Editing a minibinder against a class II aldolase/adducin domain

The surface covered by the binder lay on a class II aldolase/adducin N-terminal domain-containing protein from Pseudomonadota. It included loops offering charged side chains and exposed backbone, a helix bearing phenylalanine and alanines, and a helical patch rich in tryptophan and leucine. All structures and outcomes described here were predicted by a model, and none was measured.

Target sequence: MTQTSRPLDSAILDQVEQARRDFAKAFRVLKETRTITATNTLQAYLRVPASDLVIALRAPSPWADDQGIRAAVVSHDGTVHLDETLAPGASLDTSKEAGSGKRYALVFQERPEVNLVVHVHTPYLGGWAGAHRVLPLRYAASQRVTLARELPIYIDRRQSEPSFIVEAIKANPHTPGLLEANGGATFWGEGILPVARLILLVEEGAYFQALAENLGGSQEFGPGVLEQQWKMTGLWDEGRKLLEAVA

Starting binder sequence: GSEDVEELIYLAQELRYAEIYAKMEYDRPFVRQRMRTLLRRLRRAARNYKSPRLRRIARRLARRLRRLMRRYR

The two are predicted to dock like this:
Amino acid sequence: MTQTSRPLDSAILDQVEQARRDFAKAFRVLKETRTITATNTLQAYLRVPASDLVIALRAPSPWADDQGIRAAVVSHDGTVHLDETLAPGASLDTSKEAGSGKRYALVFQERPEVNLVVHVHTPYLGGWAGAHRVLPLRYAASQRVTLARELPIYIDRRQSEPSFIVEAIKANPHTPGLLEANGGATFWGEGILPVARLILLVEEGAYFQALAENLGGSQEFGPGVLEQQWKMTGLWDEGRKLLEAVA
Amino acid sequence: GSEDVEELIYLAQELRYAEIYAKMEYDRPFVRQRMRTLLRRLRRAARNYKSPRLRRIARRLARRLRRLMRRYR
Repeated sequence: MTQTSRPLDSAILDQVEQARRDFAKAFRVLKETRTITATNTLQAYLRVPASDLVIALRAPSPWADDQGIRAAVVSHDGTVHLDETLAPGASLDTSKEAGSGKRYALVFQERPEVNLVVHVHTPYLGGWAGAHRVLPLRYAASQRVTLARELPIYIDRRQSEPSFIVEAIKANPHTPGLLEANGGATFWGEGILPVARLILLVEEGAYFQALAENLGGSQEFGPGVLEQQWKMTGLWDEGRKLLEAVA
Repeated sequence: GSEDVEELIYLAQELRYAEIYAKMEYDRPFVRQRMRTLLRRLRRAARNYKSPRLRRIARRLARRLRRLMRRYR
């Protein structure tokens, strides 16, 4: 049975408004810092709590006449419930967002702690993805915020990206994203602004590491760096607990 | 002290990534080489870390990696 669109209550509409504002800020910052590429590929899928609904937000095409940030609300079955790009009175049947709620539905269903999935194109993460290389985290500012050692790379398209994401999180719950071979990157987390900040840091690290490859190769952190960085964020104690769990 | 803890946290996380890559259609020689490098580091930790407790943890991680490597072929 095809689900029909449903009315959205004021709490959901308030969340849409806040998400649009956060996304607009994230897009402006990432664009102005040249963190995202010329195609403006920045796509966010934000969980509506206690529901099968997702707020979908996209940076506008650089070719679009309308450069405003527009949101949609979609459900995991692909039904569209709101699309701000449509003209007043237009049927939701005409929405380009039809089916988009399926894209990361598996991630939201399998990982209740994931509130947001973001797909993004950035120059240096794109370079690592095109090289089919994992990205080790060797930049202090990005390593500071995660116990993850690297971004894995999704290469084999016979497995779906969402299923690869679920497996990566199961194997290492600290992993905040991945590279998509010959494409960009996908990140996940709690909310739009924290994930956007992480994208910026990880892209800057990818840039420095790409330069280092021409200067003799990027290096692991020297002694004491991880302890220093992880103490700044409280992750040192979490990492020690990880070792106690192995004991 | 704390430098052994720092490295062992890193190596424990490295094992989790080896588990990801073993399940995926990754370049098998590349994955095998990373597993061998990790095993060498864990065995060195198991011999050389100052703390007997940390040496024991390193041995357990090494055994887990060896089981993974046998399954991976």

The 73-residue binder laid its first helix across this surface, with support from the following loop and two further helices. Below, residues numbered up to 73 belong to the binder and higher numbers to the target. Each mutant was made from, and compared with, the reference, meaning the best design so far.

The first mutant, Q13→S, lost predicted binding strength against the starting reference. In the first helix, Q13 had hydrogen-bonded to the target's N172 and the backbone of L147. Serine only rested against R149, probably being too short to reach those partners, and the binder's E14 lost its salt bridge to R149.

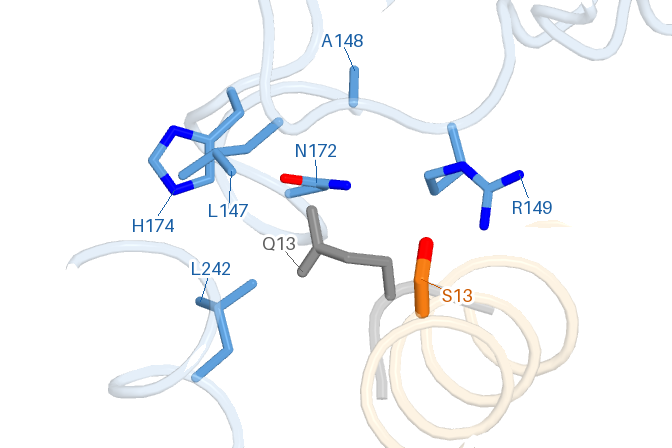
Q13→S near L147, R149 and N172, with the old side chain gray, the new one orange and target residues blue. Throughout, dashed lines are the polar contacts of just the one model drawn; a bond that most other predictions lack is treated as absent in the text.

With I9→V on the binder, predicted binding went down. I9 had nestled among the target's W230, W236, G239 and L243. Valine, one carbon smaller, no longer reached W236, which suggested that it filled this hydrophobic patch less well.

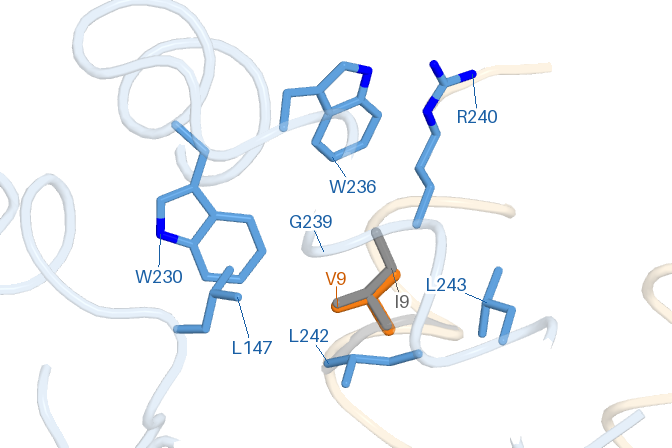
I9→V among the target's W230, W236, G239 and L243.

Where Y17→F was made, modelled affinity slipped. Y17, further along the first helix, had hydrogen-bonded to the target's T175 and the backbone of E150. Phenylalanine kept a ring in the site but could make neither bond, so the hydroxyl appeared to matter.

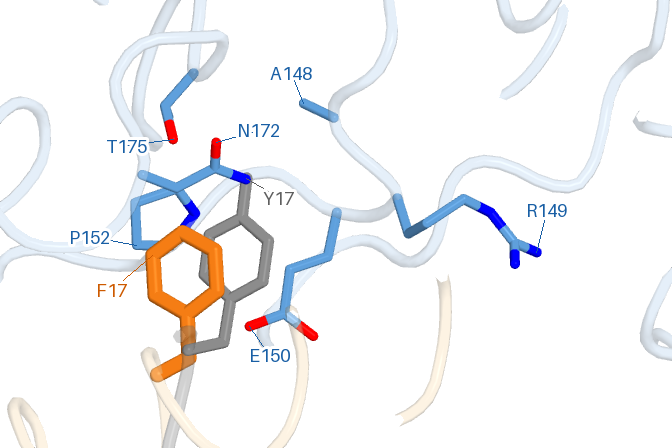
Y17→F beside the target's E150, P152, N172 and T175.

Once M24→K was introduced, the binder was predicted to be neither tighter nor weaker. At the end of the first helix, lysine kept methionine's contact with F164, hydrogen-bonded to Q159 and formed a salt bridge with E167. The binder's K23 lost its own bridge to E167, so gains and losses may have cancelled. The edit was not kept.

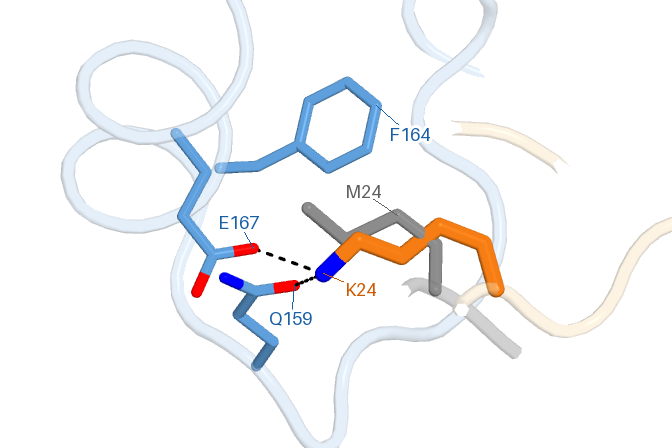
M24→K beside the target's Q159, F164 and E167.

For L8→A, the computation gave tighter binding. Both side chains touched the target's L243, so the local contacts did not explain the gain. Elsewhere, Y17 gained a hydrogen bond to N172, and the target's R149 lost both a repulsive neighbour, R34, and a salt-bridge partner, E14. This mutant became the reference.

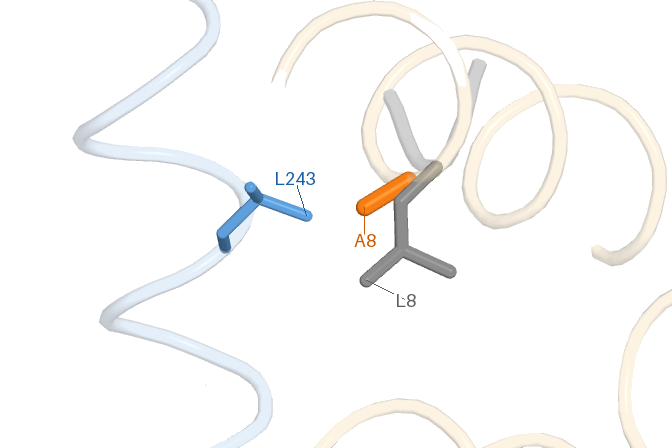
L8→A next to the target's L243.

The modelled interaction of the Q13→H mutant lost strength against the new reference. Histidine lay against R149 and L242 as glutamine had, but lacked the hydrogen bond to the L147 backbone. Serine had lost that bond too, pointing to a need for glutamine's reach and amide group.

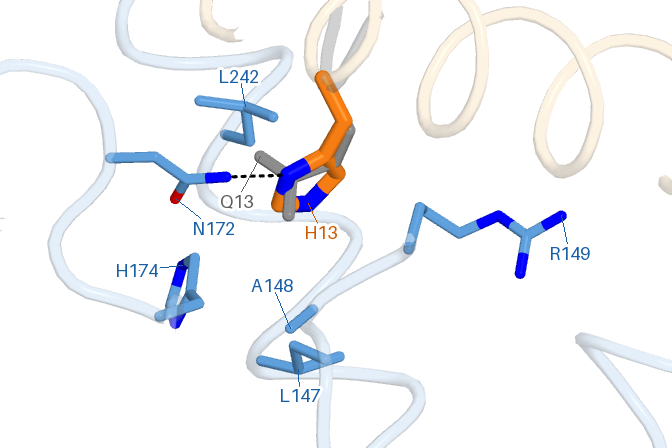
Q13→H near the target's L147, R149 and L242.

With Y26→Q on the binder, computed binding fell. From the loop after the first helix, tyrosine had leaned on the target's V134, I153 and I155. Glutamine merely grazed D156, apparently giving up hydrophobic contact for little return in this setting.

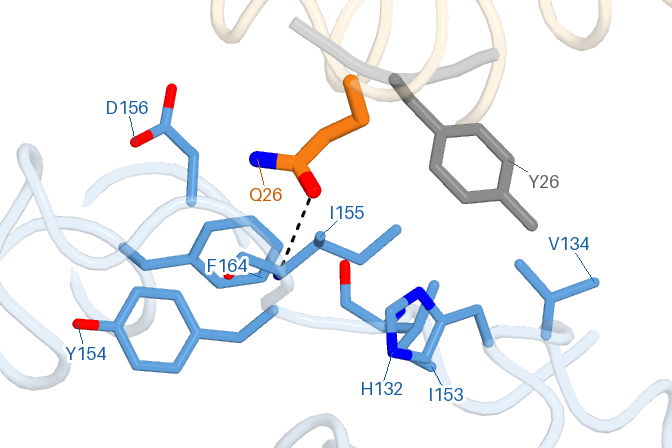
Y26→Q near the target's V134, I153, I155 and D156.

Where R60→I was made, predicted affinity was preserved, and the reference stood. In the third helix, R60 had hydrogen-bonded to the backbone of V246 and A247 at the target's chain end. Isoleucine simply touched V246, implying that those bonds contributed little.

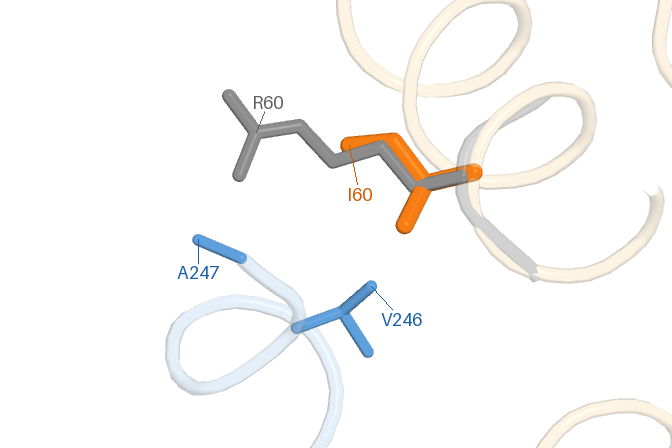
R60→I beside the target's V246 and A247.

Once E6→L was introduced, the design became a far weaker binder in the model. Early in the first helix, E6 had hydrogen-bonded to the backbone of G224 and E227. Leucine kept contact with L226 and W236 but lost those bonds. The pose shifted, and I9 came away from W230 and W236. Leucine seemed to remove an anchor without supplying an adequate replacement.

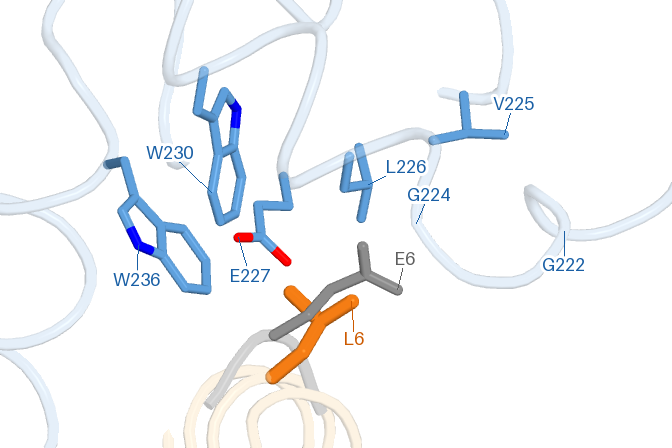
E6→L among the target's G224, L226, E227 and W236.

Weaker binding was computed for Y17→F + Y21→K + E25→S + R53→Q. Position 17 again lost its hydrogen bonds. K21 formed a salt bridge with E150 but gave up the ring's contacts with V134 and P152. Positions 25 and 53 had hardly reached the target, making the lost tyrosines the likelier cause, though this mutant did not separate the effects.

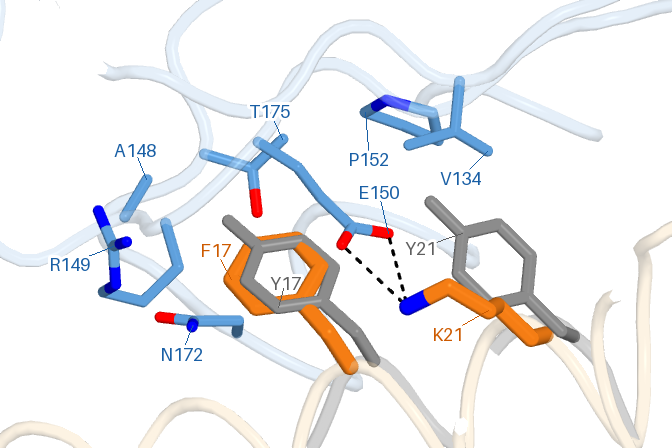
Y17→F + Y21→K near the target's V134, E150, P152 and T175.

The R60→K mutant kept the predicted strength of the reference and did not replace it. Lysine retained arginine's hydrogen bonds to the backbone of V246 and A247. Together with the isoleucine result, this suggested a tolerant position at the edge of the interface.

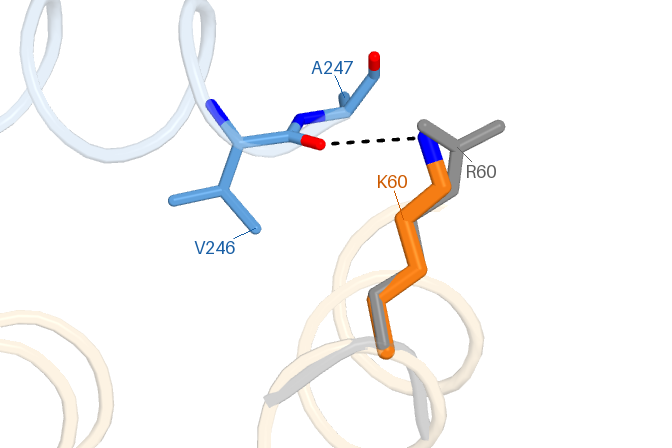
R60→K beside the target's V246 and A247.

With E6→F + I20→M + Y26→Q + R60→K on the binder, predicted binding went up. F6 lost glutamate's backbone bonds but lay against L226, W236 and also W230, which leucine had not reached. M20 extended isoleucine's contacts with A168 and A171 to include F164 and E167. Q26 now hydrogen-bonded to the backbone of I155 and D156, while K60 made no lasting contact. No single edit could take the credit, and Y26→Q had been unfavourable alone, a sign that a side chain's role can depend on its neighbours. All four were carried into the new reference.

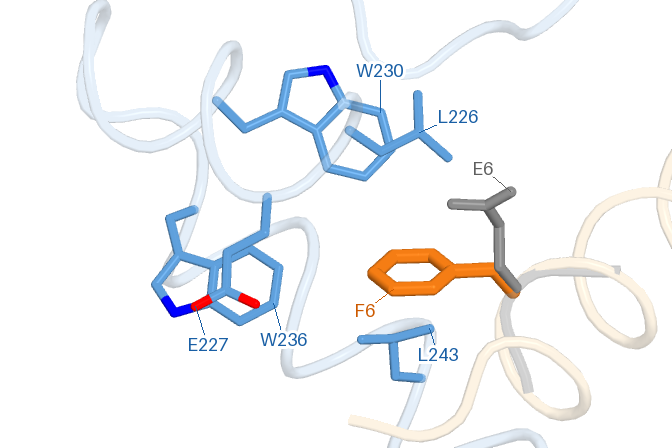
E6→F near the target's L226, W230 and W236, with the old binder laid onto the new pose.

Where Y10→E was made, modelled affinity climbed. In the first helix, tyrosine had simply rested on the target's R149. Glutamate kept that contact and formed salt bridges with R138 and R149, which presumably outweighed repulsion from nearby E220. This mutant became the reference.

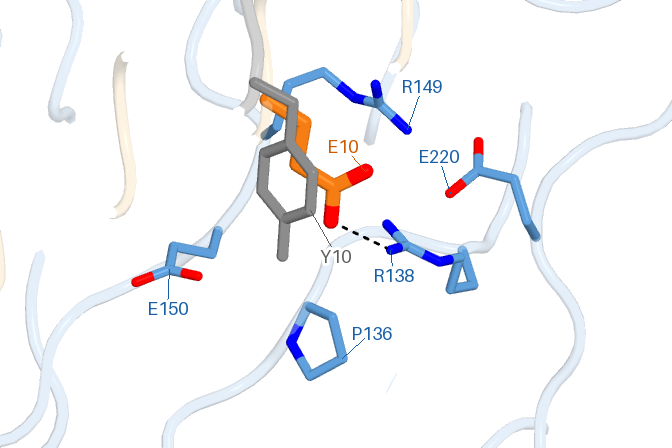
Y10→E near the target's R138, R149 and E220.

Once Q26→I was introduced, the binder was predicted to be far weaker. Isoleucine touched I155 and F164, but its side chain could not reproduce glutamine's hydrogen bonds to the backbone of I155 and D156. In this pose, a small hydrophobic contact seemed a poor substitute for them.

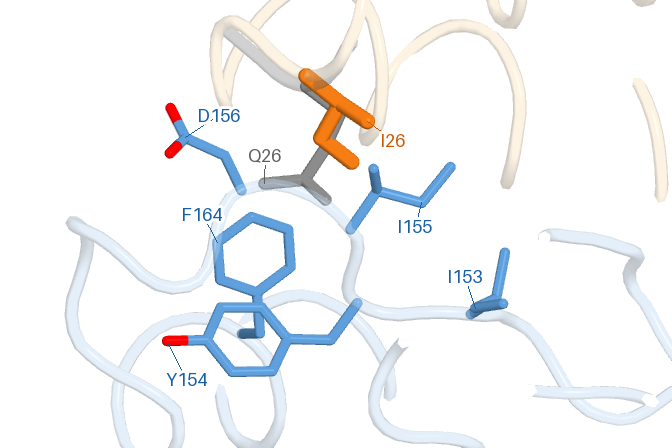
Q26→I beside the target's I155, D156 and F164.

For E10→L + D27→E + R53→P + L61→F, the computation gave weaker binding. L10 still touched R149 but lost the salt bridges. Positions 27 and 61 kept their respective partners, I155 and V246, and P53 made no stable contact. The lost charge was a plausible cause, although proline may also have strained the third helix.

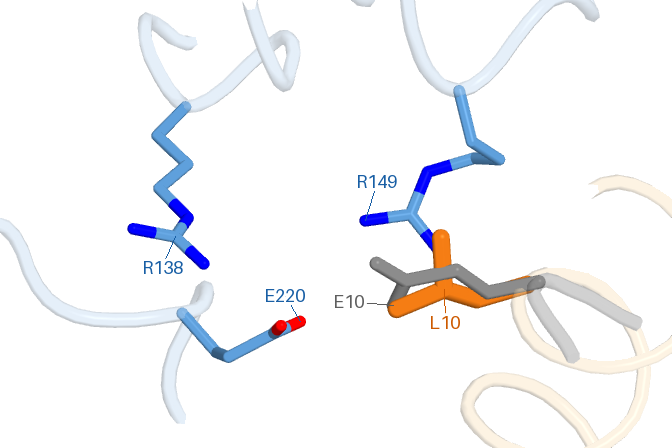
E10→L near the target's R138, R149 and E220.

The I9→K + Q13→F + R16→I + Y21→N mutant lost a great deal of predicted strength. The model could not place it reliably, so its contacts were unknown. In the reference, I9 had lain against L242 and L243, while Q13, R16 and Y21 had all hydrogen-bonded to target backbone. Putting a charge in a hydrophobic patch while removing those bonds probably undermined the whole helix face.

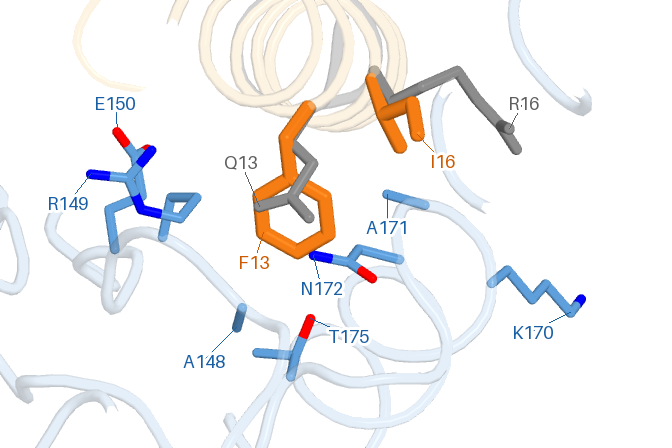
Q13→F + R16→I near the target's R149, K170, A171 and N172, with the mutant laid onto the earlier design's pose.

Where E10→Y + Y17→W + M20→Y + M24→N was made, computed affinity dropped steeply, again with no trustworthy placement. The edits removed the charge that paired with R138 and R149, the tyrosine bonded to N172 and T175, and the methionines lying against F164 and E167. The bulkier rings may have fitted poorly, but no edit could be singled out.

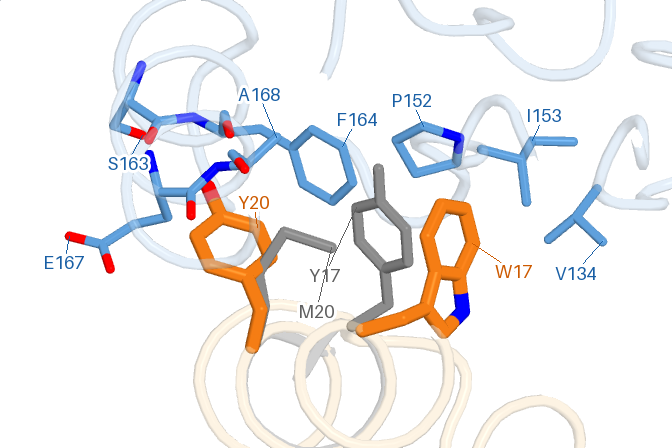
Y17→W + M20→Y near the target's P152, F164, E167 and A168, with the mutant laid onto the earlier design's pose.

Once E3→A + E10→Y + R16→G + Y17→Q was introduced, the design became a much weaker binder in the prediction. A3 lost the hold on P223 and G224, and Y10 exchanged the salt bridges for a hydrogen bond to E150. G16 lost the bond to the K170 backbone, and Q17 only brushed the site that tyrosine had filled. These losses probably added up, and glycine may have loosened the helix.

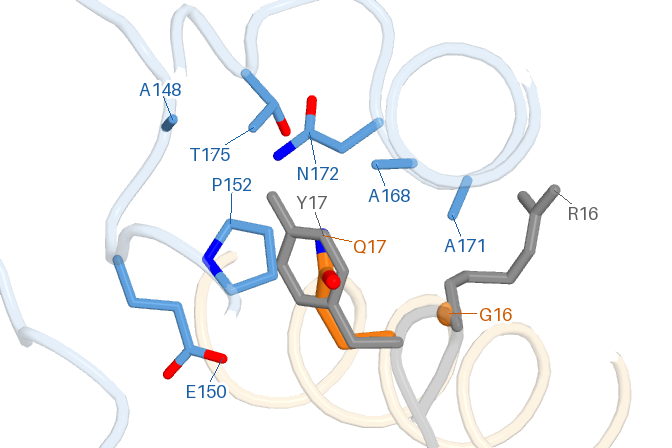
Y17→Q + R16→G near the target's E150, P152, A171, N172 and T175.

The best design overall carried E6→F + L8→A + Y10→E + I20→M + Y26→Q + R60→K. It was predicted to bind far better than the start, with a confidently modelled interface.

Final binder sequence: GSEDVFEAIELAQELRYAEMYAKMEQDRPFVRQRMRTLLRRLRRAARNYKSPRLRRIARKLARRLRRLMRRYR

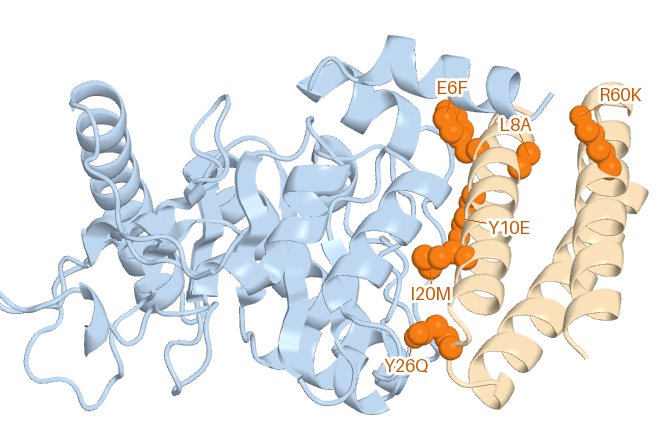
The whole final complex, with the target pale blue, the binder pale orange and side chains that differ from the start as orange spheres.

Against this target, the predictions favoured a first helix that matched each patch it crossed. At one end, that meant an aromatic F6 against L226, W230 and W236, with isoleucine over valine at 9 and alanine over leucine at 8. In the middle, it meant an acidic E10 for the target's R138 and R149, and hydrogen bonds from Q13 and Y17, probably supported by R16 and Y21. At the far end, flexible methionines at 20 and 24 covered F164, while glutamine at 26 bonded to target backbone, though only alongside its companion edits. Position 60 tolerated change, and 24 accepted lysine. The predictions argued against leucine at 6, isoleucine at 26, replacing Q13, removing the Y17 hydroxyl, or stripping several polar anchors from the first helix at once.